Reading the Interface of a Minibinder for a YbjN Domain Protein

A phenylalanine, with a tyrosine for company, stands out from the strands of our target, a YbjN domain-containing protein from Actinomycetes. The site also takes in charged loops and a partly hydrophobic patch of helices.

Target sequence: MSAVEVLRAYLVDNEIEHEEIGETSFSLTLPGEKKLQTPVRLDVGSHALGVHAFVCRNPDENHARVYRWLLERNLRMYAVSFAVDRTGDIYLEARLPLSAVEPDELDRILGSVLANADESFNAILELGFASSIRKEWEWRISRGESTRNLEAFRGWLEA

Starting minibinder, 92 residues: DEAIDEVYLLLEKLFKGVKDEDEKDKIMEKIIKKVKKVKNPEELVYKLQDYFFGFPGPGPGSSFSLTKEELKEKRKEYKKYFKKLIEEVKEQ

Structure prediction before any mutation:
Amino acid sequence: MSAVEVLRAYLVDNEIEHEEIGETSFSLTLPGEKKLQTPVRLDVGSHALGVHAFVCRNPDENHARVYRWLLERNLRMYAVSFAVDRTGDIYLEARLPLSAVEPDELDRILGSVLANADESFNAILELGFASSIRKEWEWRISRGESTRNLEAFRGWLEA
Amino acid sequence: DEAIDEVYLLLEKLFKGVKDEDEKDKIMEKIIKKVKKVKNPEELVYKLQDYFFGFPGPGPGSSFSLTKEELKEKRKEYKKYFKKLIEEVKEQ
């Protein structure tokens, strides 16, 4: 089976909602607990499967601290790395040789993407979006709206 | 860079509960015009999808971190408008 056929079968067999883009690419969204949705693009090239997962947009502030945090985290993740694209957006990236494209490795790579995106999200937000978190907190309180989505930051916001 | 910020803010206004259907249509017309003028309109639309589908968090002009309930409501709305943007871009 081609790598595209292996990937398609894996996504169908595991009931992972996805869209096909052209003949060799897939778009899907992984659900998390802290980062509720992680968009992922999978590109089957001539030599490798590219995995591109969106973590967050270009941070508002503390870029040096954010980038250092990402680089240090890269030392400990299975098969994926944080990267910053030309617009400053943060992604998790992986490349998998086509010979390694098979259900168990796909499961490990996508599991690593989901776990690392979800586990890193609040830390990245606290470093790179602190001002915006506080503005949103104050806005929701002023309108009497739920702040449940900001609960992870309550200690910092109320300190 | 500026184009993505400008279109992002217009999309956020569109999603923020504008109730007047004529105003929604005017905002959407503005969005379509701005998207079509950039160097790579398809790339811009996909990047904006990343922002609305992937970035539930604080930020100037952004949709904030969504509860699961809020996500259900906004996902349907986001898909509708992004499908239209993709169709408009591909007609070139």

That aromatic pair is target F54 and Y91. The binder's third helix lies against it, the loop that follows reaches the target's helices, and the fourth helix meets target L36 and Q37. Every structure and outcome here comes from computation, with no affinity measured. Each trial mutates the incumbent, the best design so far.

What do T67->Y in the binder's loop and R75->V in its fourth helix do?

Result: The predicted effect is strongly negative. Binder T67 only grazes target N149, whereas R75 hydrogen-bonds to target Q37. Valine's side chain cannot make that bond, a possible cost, but the variant has no reliable modelled placement to inspect.

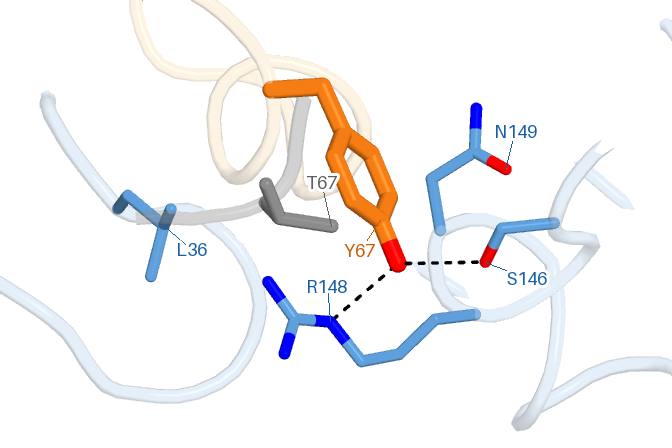
T67->Y near target L36, R148 and N149, with the old side chain gray, the new one orange and target residues blue. In every panel, a dashed line is a polar contact in that particular model; the text goes by what most predictions agree on, which may be fewer bonds.

How does the binder fare with P58->W and L66->Y in the loop, plus E70->D in the fourth helix?

Result: It is a much poorer predicted binder, and its position is uncertain. In the incumbent, P58 rests against target S132, L66 brushes target N149, and E70 forms a salt bridge with target R140. Two large rings may crowd the loop, and aspartate may fall short of the arginine.

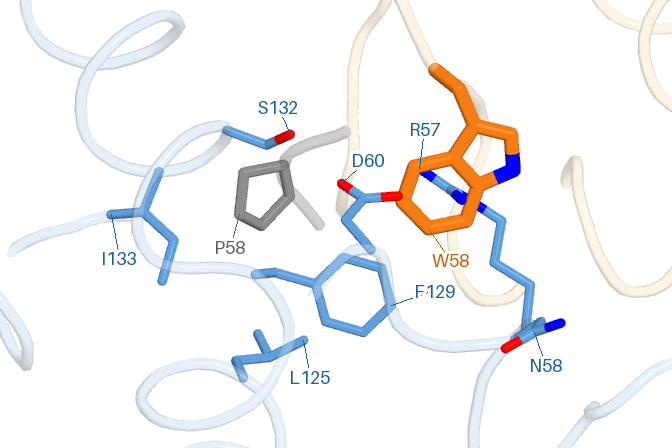
P58->W, overlaid on the incumbent's pose, near target R57, F129 and S132.

What follows from D50->G and F53->I in the third helix, with P58->A in the loop?

Result: Predicted binding is about the same, and the starting design stays. G50 loses the hydrogen bond to target Y91, and A58 leaves target S132. However, I53 adds packing to its backbone bond with target Q37, while binder Y46 and K90 settle against target R41 and I21, respectively. Gains and losses may cancel.

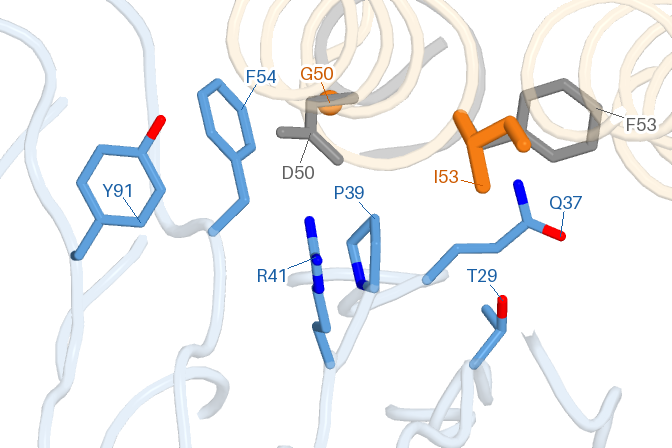
F53->I and D50->G near target Q37, P39, F54 and Y91.

What if the loop takes F64->M and L66->A, and the fourth helix L71->K?

Result: These mutations are predicted to impair binding. Binder F64 normally lies against target E136 and L150, and L71 against target L36 and Q37, while L66 makes little contact. Removing a ring and putting a charge beside a target leucine could both hurt, though no dependable structure shows this.

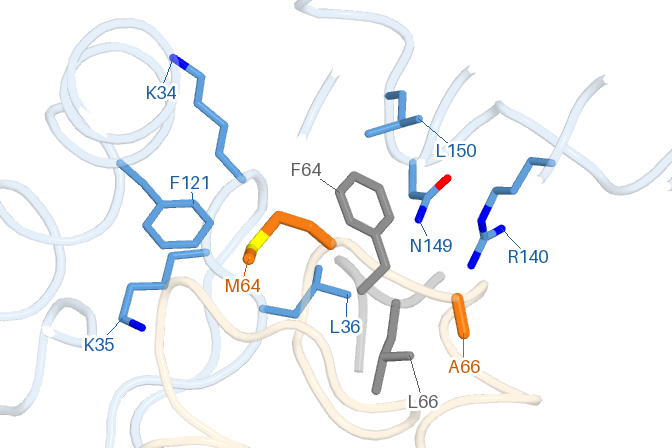
F64->M and L66->A, overlaid on the incumbent's pose, near target L36, N149 and L150.

How do Y46->F in the third helix and R75->K in the fourth affect the complex?

Result: They are predicted to stabilize it, and both enter the incumbent. Binder Y46 only skims target R41, but F46, lacking the hydroxyl, nestles against target I21 and R41. K75 keeps the hydrogen bond to target Q37 and adds packing there. These gains apparently outweigh the contacts that binder F55, P56 and F64 lose with target F54, F121 and E136, respectively.

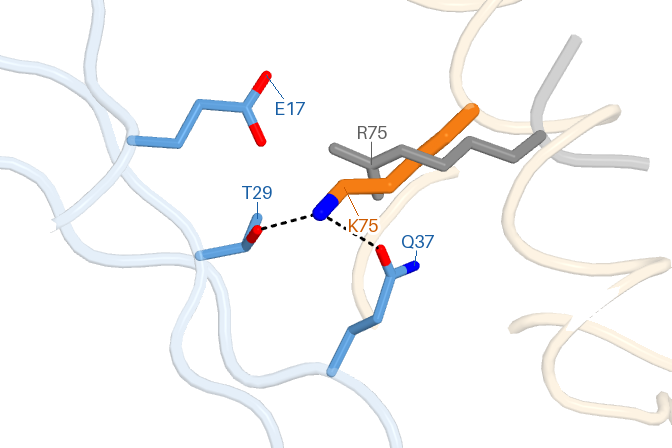
R75->K near target E17, T29 and Q37.

What about Y51->W in the third helix with L71->E in the fourth?

Result: The variant is a far poorer predicted binder, with no trustworthy placement. Binder Y51 leans on target F54 and hydrogen-bonds to target D89. Tryptophan is bulkier and lacks the hydroxyl, while glutamate brings charge to the hydrophobic contact with target L36. Either could be responsible.

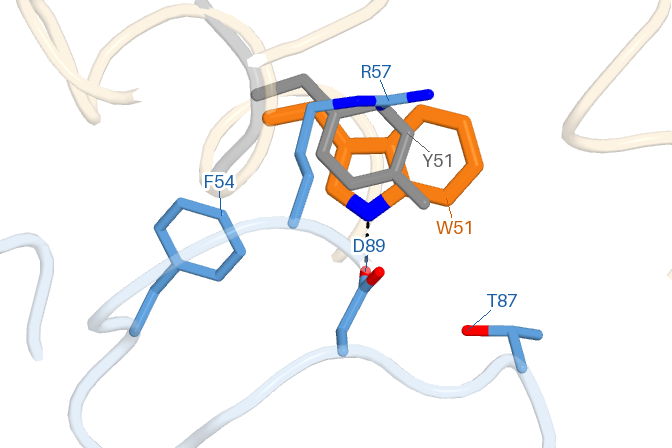
Y51->W near target F54, R57, T87 and D89.

What happens with three tyrosines, G59->Y and S63->Y in the loop and L71->Y in the fourth helix?

Result: The predicted effect is negative. Y59 finds no lasting partner, Y63 gains contact with target E136 and L150, and Y71 stays on target L36 while hydrogen-bonding to Q37. But the binder shifts, and its K47 and D50 lose their hydrogen bonds to target Y91. Like charges also approach, binder K39 near target R86 and binder E43 near target D85. The shift plausibly costs more than the rings add.

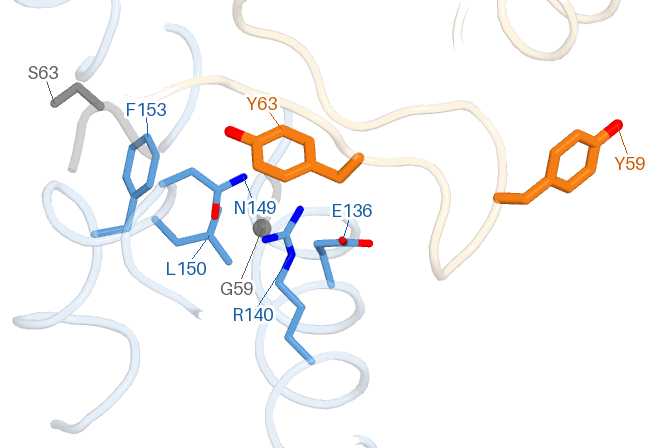
S63->Y and G59->Y near target E136, L150 and F153, with the old binder overlaid on the new pose.

Where do I4->H in the first helix and S62->Y in the loop lead?

Result: They are predicted to destabilize the complex severely. Binder I4 scarcely reaches target T87, S62 has no consistent partner, and the variant cannot be placed reliably. The contacts do not explain this outcome.

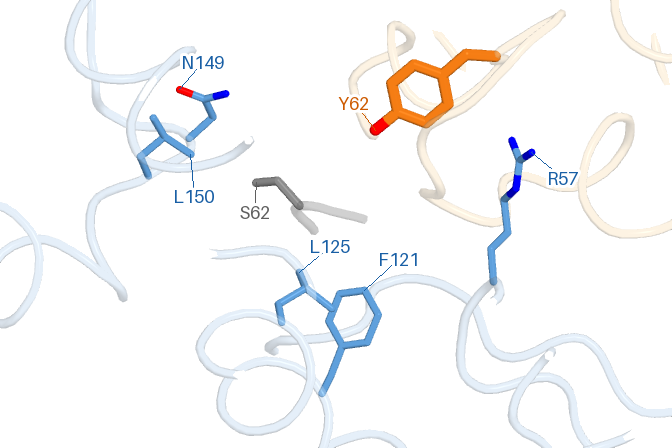
S62->Y, overlaid on the incumbent's pose, near target F121, L125 and L150.

How does the third helix respond to F46->Q and Y51->F?

Result: Predicted binding is greatly impaired, leaving the arrangement uncertain. Polar glutamine replaces the ring lying against target I21 and R41, and phenylalanine lacks the hydroxyl for bonding to target D89. Both are plausible losses, and this trial cannot separate them.

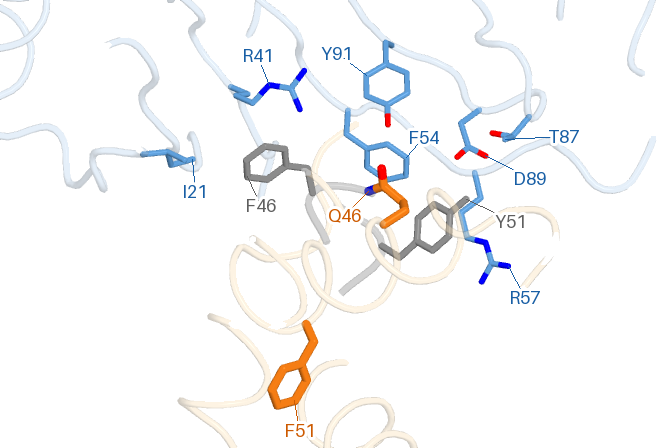
Y51->F and F46->Q, overlaid on the incumbent's pose, near target I21, R41, F54 and D89.

What comes of two amides in the loop, F55->N and P56->Q?

Result: This is a better predicted binder, and it becomes the incumbent. Beforehand, binder F55 only grazes target C56, and P56 has no steady partner. N55 also touches lightly, but Q56 hydrogen-bonds to the backbone of target K34 and L36 and lies against target K35 and F121. Glutamine offers reach and hydrogen-bond donors that proline lacks, which probably helps, even though binder F53 loses its backbone bond to target Q37.

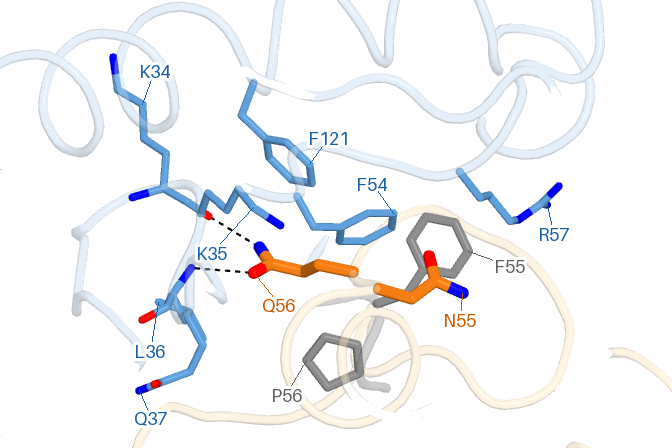
P56->Q and F55->N near target K34, K35, L36 and F121, with the old binder overlaid on the new pose.

What if Y51->F in the third helix is paired with F64->I in the loop?

Result: The predicted effect is large and negative. Unlike the tyrosine, F51 holds neither target D89 nor F54. I64 keeps target L150 and gains L125, but gives up E136 and F153. Binder Q56 also loses its bond to target K34. New contacts, including a salt bridge from binder E69 to target R148, apparently cannot compensate.

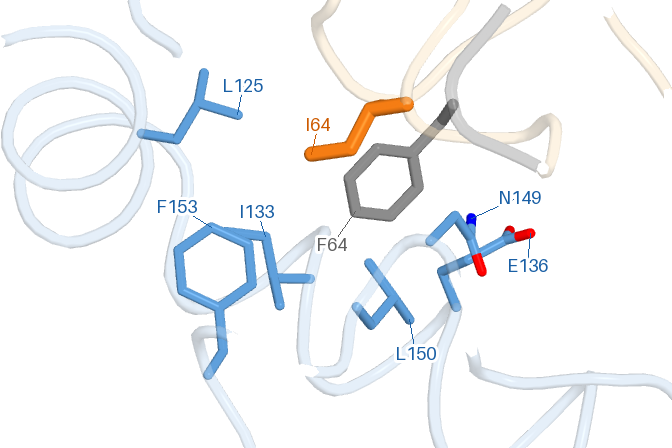
F64->I near target L125, E136, L150 and F153.

What is the effect of D50->E in the third helix, with K68->E and K75->Y in the fourth?

Result: Together they are predicted to impair binding sharply. E50 preserves the contacts with target F54 and Y91, so suspicion falls on the others. Reversing the charge at binder position 68 removes the salt bridge to target E33, and Y75 loses lysine's hydrogen bonds to target T29 and Q37.

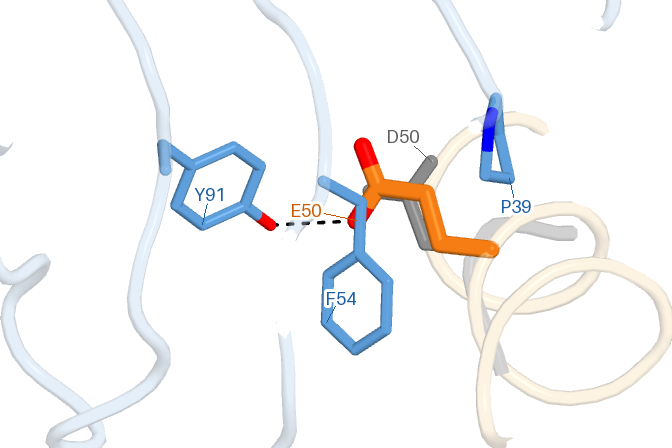
D50->E near target P39, F54 and Y91.

How do two leucines in the third helix, Q49->L and G54->L, fare?

Result: They make a much poorer predicted binder, without a credible docked structure. Binder Q49 lightly touches target S27, and the backbone of G54 hydrogen-bonds to target K35. Glycine, at the helix's end, may allow a turn or close approach that leucine obstructs.

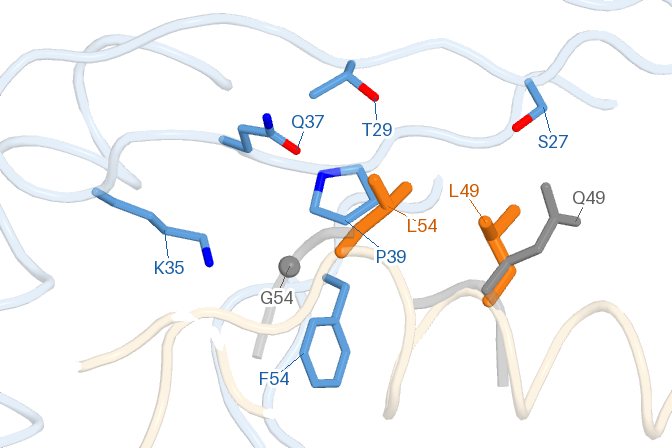
G54->L and Q49->L near target S27, K35, Q37 and F54.

What do F46->M in the third helix and L71->E in the fourth bring?

Result: The complex is predicted to be greatly destabilized, and its geometry is unresolved. Flexible methionine may not replace the flat ring against target I21 and R41. Glutamate again takes the place of the leucine beside target L36, a recurring suspect that has not been tested alone.

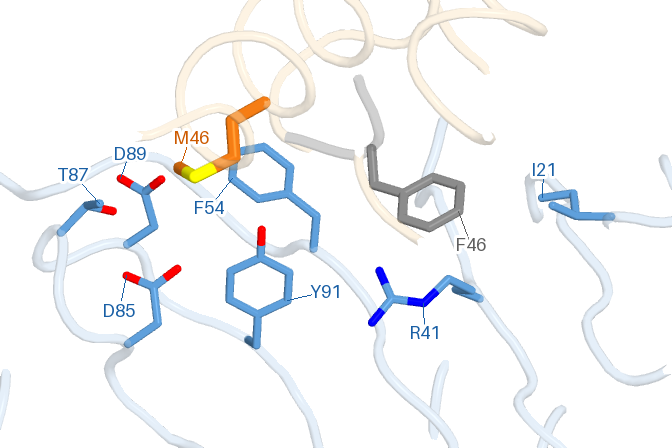
F46->M, overlaid on the incumbent's pose, near target I21, R41 and Y91.

What happens with F53->Y in the third helix, G57->T in the loop and K75->R in the fourth helix?

Result: The combination is predicted to improve binding, and all three mutations are kept. Binder G57 merely brushes target F121 and L125, whereas T57 hydrogen-bonds to target R57 and presses against it and F129. Threonine's hydroxyl and methyl seem suited to this mixed surface. Y53 sits more loosely on target T29, while the restored R75 trades a hydrogen bond there for packing and still bonds to target Q37. Binder F64 gains target L125 but loses its backbone bond to N149. No single mutation can claim the credit.

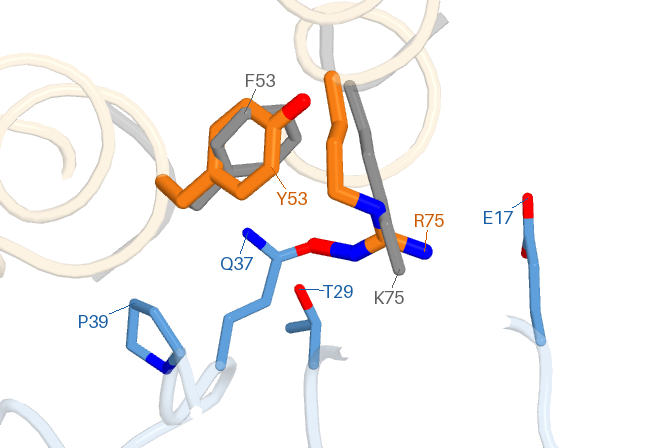
K75->R and F53->Y near target E17, T29, Q37 and P39.

This incumbent is the best design overall, a far better predicted binder than the start, with a confidently modelled interface. It carries Y46->F, F53->Y, F55->N, P56->Q and G57->T.

Final sequence: DEAIDEVYLLLEKLFKGVKDEDEKDKIMEKIIKKVKKVKNPEELVFKLQDYFYGNQTPGPGSSFSLTKEELKEKRKEYKKYFKKLIEEVKEQ

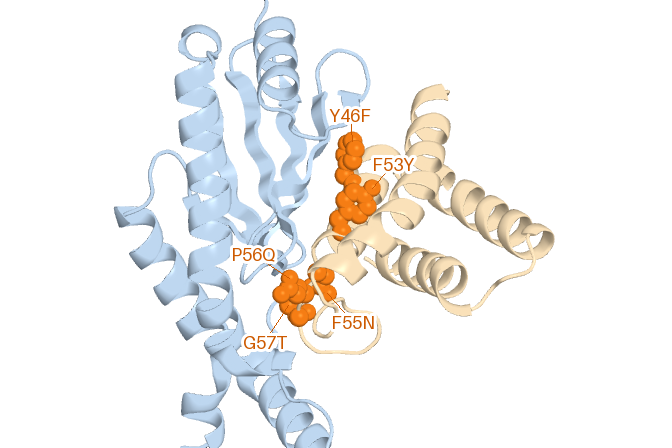
The final complex, with the target pale blue, the binder pale orange and side chains that differ from the start as orange spheres.

What, then, does this target want? In the binder's third helix, the predictions favor phenylalanine at 46 against target I21 and R41, lysine at 47 for target D85 and D89, an acid at 50 for target Y91, tyrosine at 51 for target F54 and D89, and glycine at 54. In the loop, they favor glutamine at 56 to reach the target's backbone, threonine at 57 and proline at 58 beside target R57 and F129, and phenylalanine at 64 on the helical patch. In the fourth helix, they favor positive charges at 68 and 79 for target E33 and E17, leucine at 71 against target L36, and arginine or lysine at 75 for target Q37.

The predictions argue against charge at binder position 71, an acid at 68, replacing Y51, removing the rings at 46 or 64, and adding bulky aromatics to the loop. Because every trial combines mutations, each of these preferences remains an inference.